The binder covers a patch of a bacterial endonuclease where charged side chains, mostly arginines, lie between small hydrophobic footholds.

Target sequence: MGRSQSATDHHGGRQPNRRERMSMILERDGNDCVWCRRAFDNHLVVPTTEHLVPRIKGGPSWIENEVAACKRCNNERGHRTLGEFADECEGLARKPDVARIIQSLERLTDAIASRGGQRRARPYVATQLRRLRRR

The starting design is a 66-residue minibinder: GKESEEERLATTYSFIYWYELDLKEVNEMIEKLKDSKAAADIKELAARKRARKLIEKLLAKTEAKL

Co-folded model of the target and the binder:
């Protein structure tokens, strides 16, 4: 289906606002928290933007660096690496969607290769992919 | 301000609700597995009991913020 690749892949048109960006993430990834897998109901379980590479670690403000997580899981993770937090989630009897995280990191890797730069984020992504793939 | 404190309490109460739901689900799984002699179930039961203990600590820590 070529439709989804057209304007957004070429960065054309108006930039999405925060609400539109979250809708794009949920359409891409599904309507549940990546960590605890609780479905978003927009009352108690509302989506927040979860950065794969945290901003303090040089994570870019790109949709490829973003997934949806509930407020609780986003708060619990803090600045933990993806692998560390996946382990903690499993210790809490949760089933984090590691496959989704790997896929998102692969998309982020491709975006970095295409757009260049990101000196701090590049090694973070590579390290987390290696760790997550060995699980 | 007052609105900020109310927002903080609402967030805290929602996290308490989520942890209590986690405990309900873990306790249901523990009950389901408690008498199984299958090796995989014995291993899962032990993991669920460890998870319960961790969730109870998180709940207590969250309740302390009230």
């Amino acid at each position: 289906m070529g439709r989804s690749q057209s304007a957004t892949d070429h960065h054309g048109g108006r930039q999405p606002n925060r609400r539109e960006r979250m809708s794009m993430i949920l359409e891409r990834d599904g309507n549940d928290c990546v960590w605890c897998r609780r479905a978003f109901d927009n009352h108690l379980v509302v989506p927040t933007t979860e950065h794969l590479v945290p901003r303090i670690k040089g994570g870019p403000s790109w949709i490829e660096n973003e997934v949806a997580a509930c407020k609780r899981c986003n708060n619990e993770r803090g600045h933990r690496t993806l692998g560390e937090f996946a382990d903690e989630c499993e210790g809490l009897a949760r089933k984090p969607d590691v496959a989704r995280i790997i896929q998102s990191l692969e998309r982020l890797t491709d975006a970095i290769a295409s757009r260049g730069g990101q000196r701090r984020a590049r090694p973070y992504v590579a390290t987390q992919l290696r760790r997550l793939r060995r699980r | 301000g007052k609105e900020s404190e109310e927002e903080r309490l609402a967030t805290t109460y929602s996290f308490i609700y989520w942890y209590e739901l986690d405990l309900k689900e873990v306790n249901e799984m523990i009950e389901k597995l408690k008498d199984s002699k299958a090796a995989a179930d014995i291993k899962e039961l032990a993991a669920r009991k460890r998870a319960r203990k961790l969730i109870e600590k998180l709940l207590a820590k969250t309740e302390a913020k009230l």

Binder helix 1 faces the target's loop residues R38, L44, V45 and R94, strand residue C70, and helical residues K71, R72, N75 and E76. Binder helix 2 lies over target L92 and A93. All structures here are models, and the effects on binding are computed estimates that no experiment has tested. Each variant mutates the parent sequence, meaning the best binder so far.

## Variant 1: F15→V

F15, on helix 1, rests against target K71, R72 and N75. With valine there, the predicted grip on the target loosens sharply. No reliable bound arrangement emerges, perhaps because a short, branched side chain cannot span the surface that the ring covers.

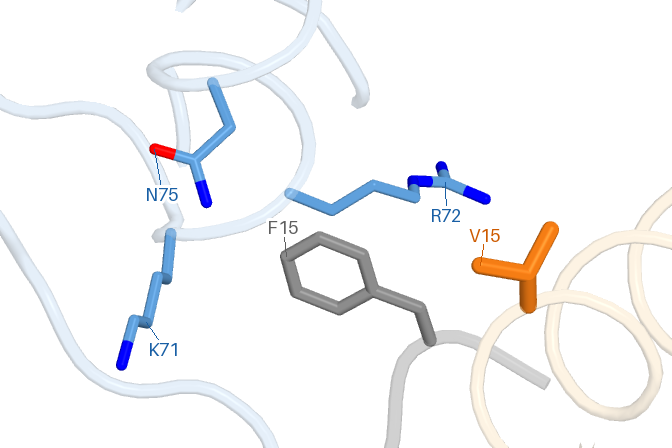
F15→V beside target K71, R72 and N75, with the old side chain gray, the new one orange and target residues blue. Only one of the repeated predictions is pictured each time, with dashes for its possible hydrogen bonds; the text follows the consensus of the predictions, so the two can differ.

## Variant 2: L54→K

L54, on helix 2, leans on target L92. Relative to the parent sequence, L54→K is predicted to favor complex formation. Lysine keeps the contact, while binder W18 trades target K71 for R38. Lysine's hydrocarbon stem may cover L92 while its charge stays in water. This mutation is carried forward.

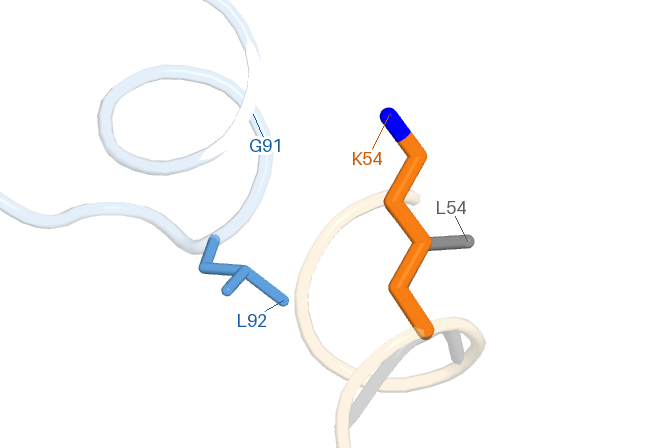
L54→K beside target G91 and L92.

## Variant 3: I55→K/K65→F

On helix 2, I55 only grazes target L92, and K65 grazes target N75. After I55→K/K65→F, the modeled binder holds on far more loosely than the parent sequence. It has no dependable placement on the target. Such faint original contacts do not explain the loss, and neither mutation can be singled out.

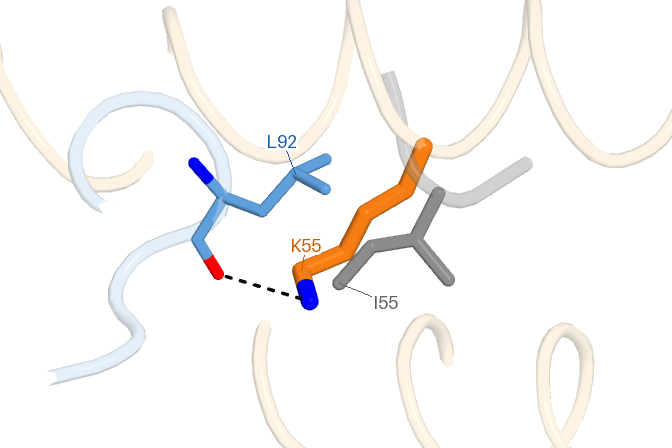
I55→K beside target L92.

## Variant 4: L58→A

L58 is another helix 2 residue lying against target L92. The L58→A variant is expected to lose a great deal of affinity. Alanine makes no lasting target contact, and binder Y19 stops packing against target E76. A lone methyl group probably leaves a gap here.

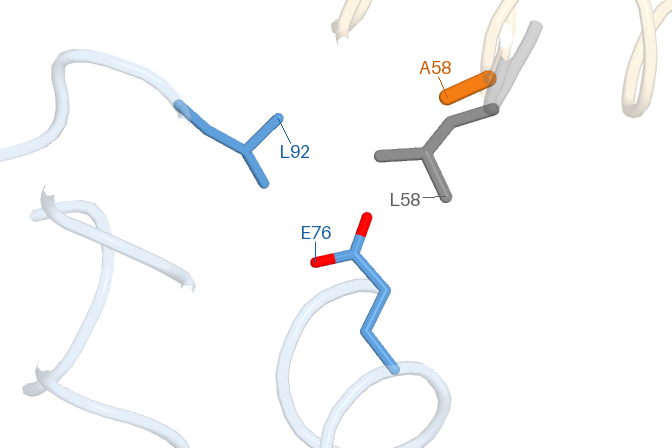
L58→A with target E76 and L92.

## Variant 5: L21→Q

L21, on helix 1, lies against target R38. The computed effect of L21→Q is to strengthen binding. Glutamine only brushes R38, while binder W18 gains a backbone hydrogen bond to target R72 and binder Y17 eases off target L44. A polar amide may suit this charged neighborhood better than leucine does. The parent sequence now carries L21→Q/L54→K.

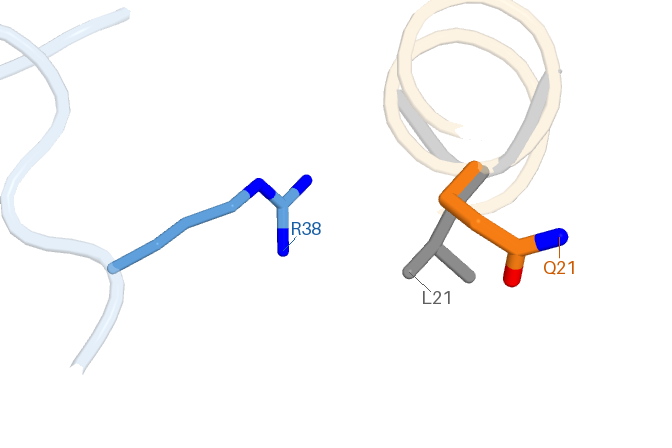
L21→Q next to target R38.

## Variant 6: F15→I

Isoleucine replaces the ring that covers target K71, R72 and N75. The variant's modeled grip loosens greatly. I15 reaches only R72, and the hydrogen bonds from binder T11 and W18 to target K71 and L44, respectively, disappear. Although binder S14 and Y17 pick up contacts with L44, hydrophobicity alone seems a poor substitute for a broad, flat ring.

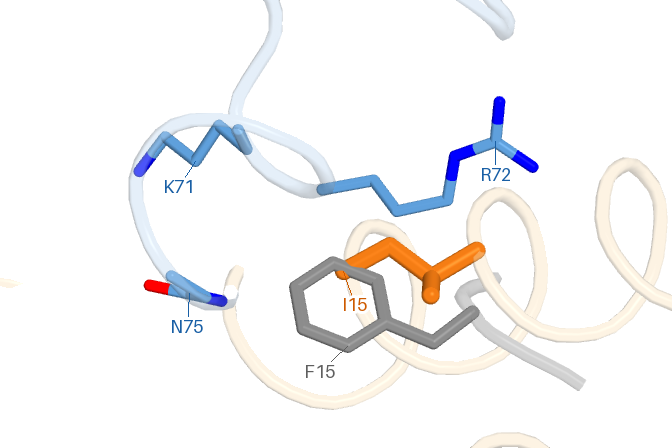
F15→I with target K71, R72 and N75.

## Variant 7: T11→E/D22→E

On helix 1, T11 packs against and hydrogen-bonds to target K71, while D22 forms salt bridges with target R38, R72 and R94. The two mutations are predicted to leave complex formation essentially unaffected. E11 scarcely reaches K71, and E22 bridges only R72 and R94. Keeping the negative charge at position 22 may preserve what matters most. The parent sequence stays.

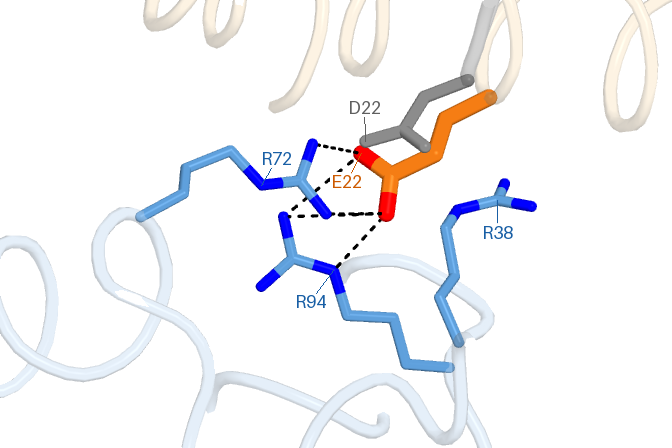
D22→E among target R38, R72 and R94.

## Variant 8: Q21→E/D22→V

Binder Q21 skims target R38, and binder D22 pairs with target R38, R72 and R94. After Q21→E/D22→V, the binder is predicted to hold on much more loosely. No trustworthy complex emerges. An acid at position 21 probably cannot replace the one among the arginines, although the two effects are not separated.

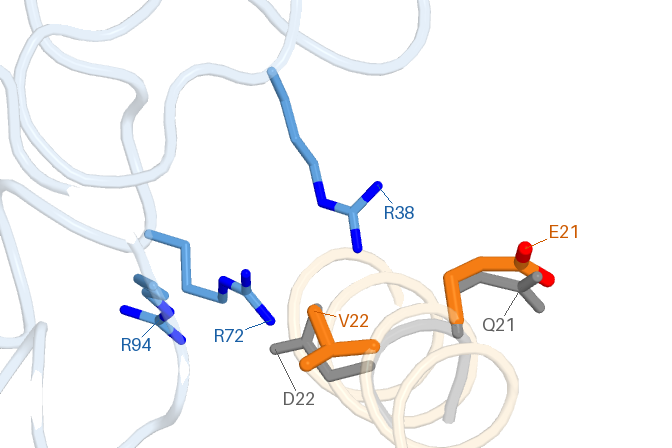
Q21→E/D22→V laid onto the parent's pose, near target R38, R72 and R94.

## Variant 9: F15→E

This mutation puts an acid where the binder's ring meets target K71, R72 and N75. The variant is expected to lose substantial affinity. E15 packs against R72 and hydrogen-bonds to N75, but forms no salt bridge with either basic residue. Complementary charge apparently cannot make up for the ring's packing.

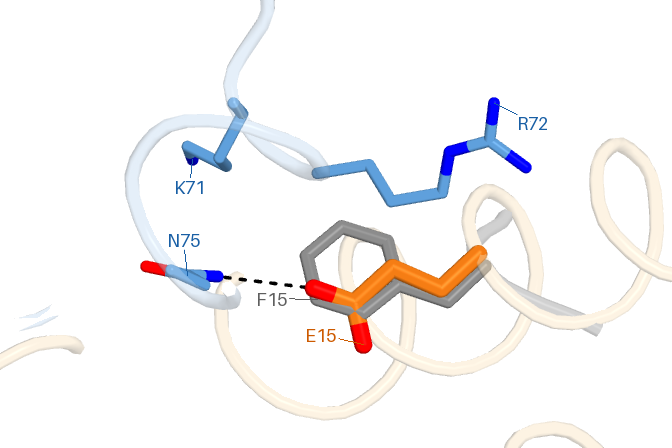
F15→E facing target K71, R72 and N75.

## Variant 10: S14→A

S14, on helix 1, makes glancing contact with target L44. In the model, S14→A leaves binding about as it is. Alanine touches L44 just as lightly, while binder Y17 gains packing there and binder W18 loses its hydrogen bond to the L44 backbone. The hydroxyl seems dispensable in this parent sequence, which is retained.

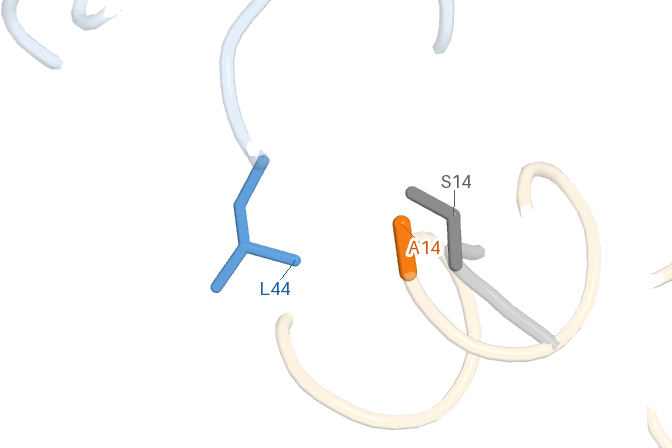
S14→A next to target L44.

## Variant 11: R48→Q/L58→N

On helix 2, R48 rests on target A93 and L58 on target L92. The predicted grip neither tightens nor loosens appreciably. Q48 brushes A93, N58 brushes target E76 and L92, and binder Y17 regains target L44. Asparagine may fill space that alanine leaves empty at position 58, or the other mutation may compensate. Neither is kept.

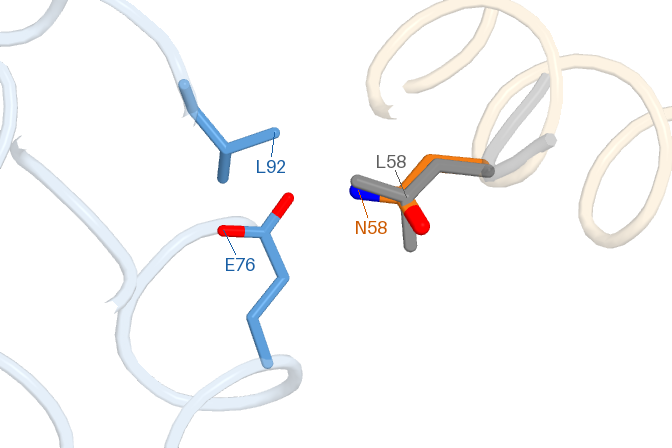
L58→N with target E76 and L92.

## Variant 12: A51→M

A51, on helix 2, sits against target L92 and A93. Relative to the parent sequence, A51→M is computed to strongly disfavor complex formation. Methionine retains only A93, binder R48 loses its packing there, and binder T11 loses its hydrogen bond to target K71. The extra bulk probably disturbs how the binder seats.

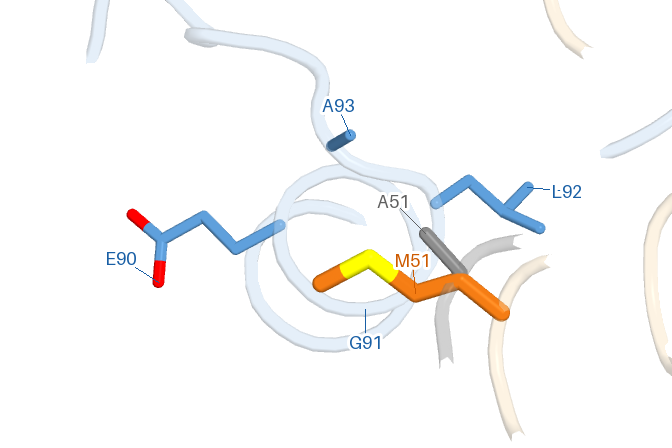
A51→M beside target E90, G91, L92 and A93.

## Variant 13: F15→Q/Y17→I

On helix 1, F15 covers target K71, R72 and N75, while Y17 hardly meets target L44. After F15→Q/Y17→I, the modeled binder holds on far more loosely. Q15 merely grazes N75, and I17 has no stable partner. Losing the ring is the likelier cause, given the other mutations at position 15, but Y17→I may contribute.

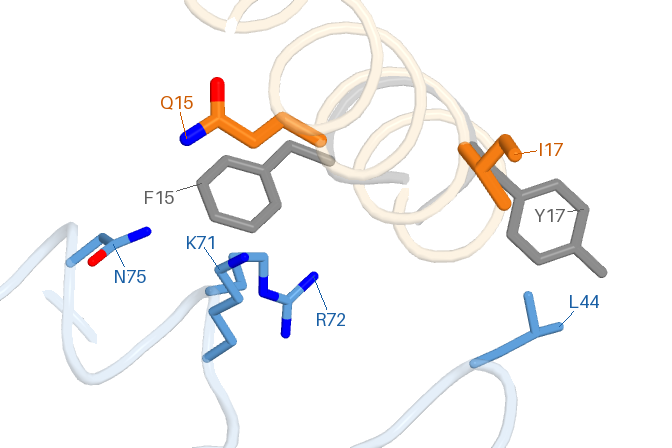
F15→Q/Y17→I with target L44, K71, R72 and N75.

## Variant 14: E25→M

E25, on helix 1, forms a salt bridge with target R38. The E25→M variant is expected to lose affinity. Methionine finds no consistent contact, and binder D22 also loses its bridge to R38. Depriving that arginine of both acidic partners plausibly explains the decline.

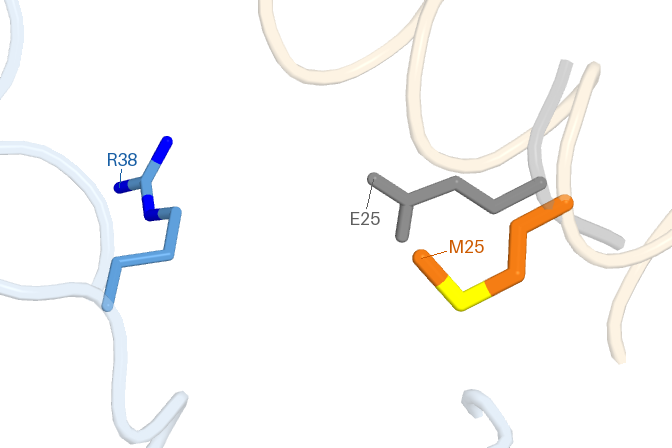
E25→M next to target R38.

## Variant 15: V26→L/A51→P

V26, on helix 1, skims target A93, while binder A51 lies against L92 and A93. The predicted effect of V26→L/A51→P is to weaken binding severely. Both new residues keep those contacts, though binder R48 slips off A93. Proline lacks the backbone hydrogen bond donor that a helix uses and may distort helix 2, but its effect is not isolated.

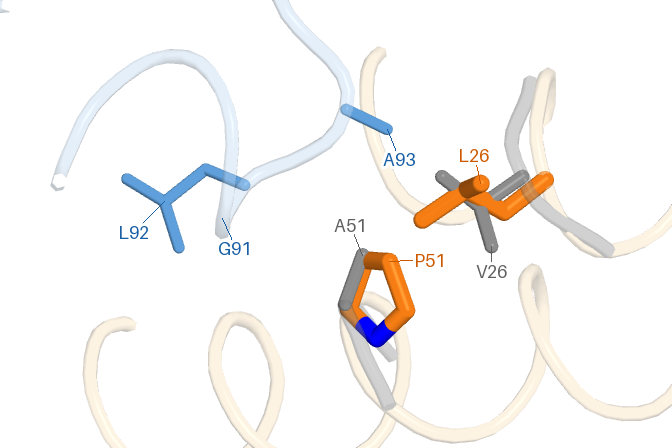
V26→L/A51→P near target G91, L92 and A93.

## Variant 16: S14→Y/Y19→K

On helix 1, S14 lightly touches target L44, while Y19 packs against target R72 and E76 and hydrogen-bonds to E76. The variant's computed grip loosens drastically, and its position on the target is uncertain. Lysine may be repelled by R72, or the new tyrosine may crowd L44.

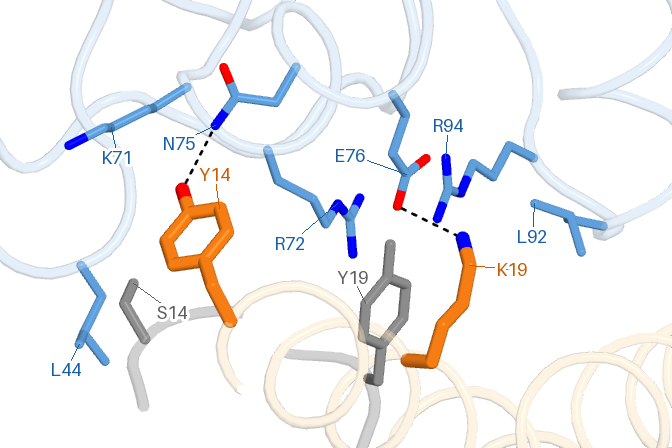
S14→Y/Y19→K with target residues including L44, R72 and E76.

## Variant 17: W18→Q/D22→E

W18, on helix 1, contacts target R38, L44, V45 and R72, with hydrogen bonds to the L44 backbone and from its own backbone to R72. Binder D22 bridges target R38, R72 and R94. Relative to the parent sequence, the pair is predicted to favor complex formation.

Q18 packs against V45 and R72, and E22 bridges R72 and R94. Binder S14 now hydrogen-bonds to the L44 backbone, while binder Y17 and I55 settle against target L44 and L92. Removing the bulky indole may let both helices seat better, though neither mutation is tested alone. Both join the parent sequence.

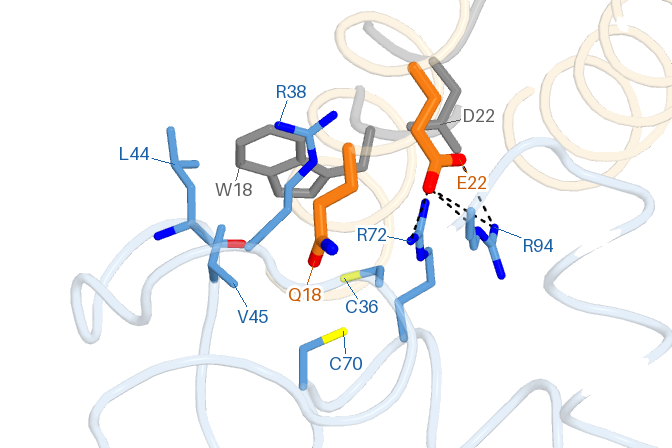
W18→Q/D22→E with target residues including R38, L44, V45, R72 and R94.

## Variant 18: K54→T

Binder K54 lies along target L92. After K54→T, the modeled binder holds on about as tightly as the parent sequence. Threonine keeps that contact, and binder Y17 gains target V45. Binder I55 and L58 lose their packing with L92, as does A51 with target A93, so the contacts do not readily explain the tie. Lysine stays.

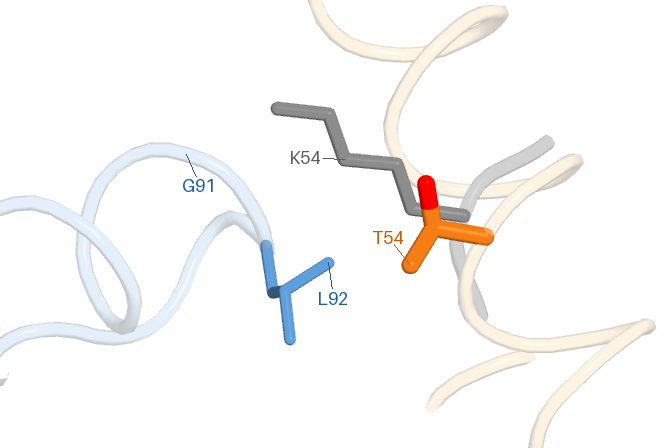
K54→T beside target G91 and L92.

## Variant 19: Q18→M

Binder Q18 rests against target V45 and R72. The Q18→M variant is expected to keep roughly the parent's affinity. Methionine retains both contacts and adds target C70, while binder T11 and I55 lose packing with target K71 and L92. A flexible side chain of this size seems adequate whether polar or not. Glutamine is retained.

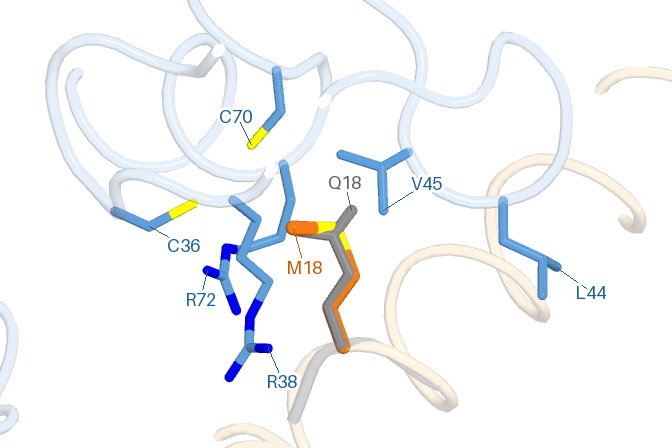
Q18→M with target residues including V45, C70 and R72.

## What this target wants

The best design carries W18→Q/L21→Q/D22→E/L54→K. Its interface is modeled with confidence, and it is predicted to bind far better than the starting design.

Final sequence: GKESEEERLATTYSFIYQYEQELKEVNEMIEKLKDSKAAADIKELAARKRARKKIEKLLAKTEAKL

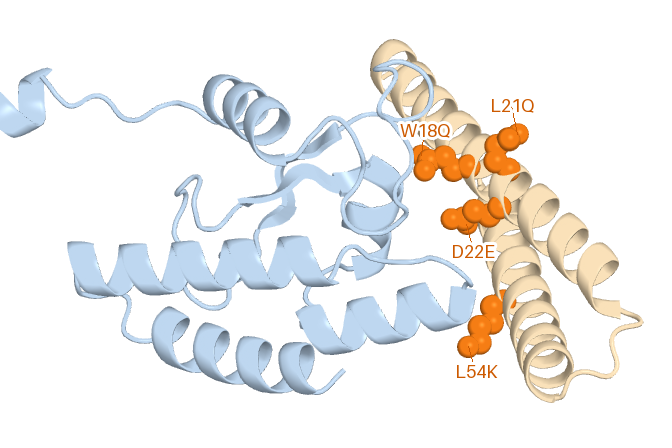
The final complex, with the target pale blue, the binder pale orange and side chains that differ from the start as orange spheres.

On binder helix 1, the predictions favor phenylalanine at position 15, spread across target K71, R72 and N75. They support keeping Y19 against target E76, although that evidence comes from a double mutation. They also favor acids at position 22, facing target R72 and R94, and position 25, facing target R38. Glutamine is preferred to leucine at binder position 21, and either glutamine or methionine serves at position 18 alongside E22.

On binder helix 2, the predictions favor a close fit over target L92 and A93: a small alanine at position 51, a polar residue that can still pack at 54, such as lysine or threonine, and something larger than alanine at 58. They argue against replacing the ring at position 15 with smaller aliphatic or polar groups, removing the acids that meet the arginines, or putting bulk, and probably proline, at position 51.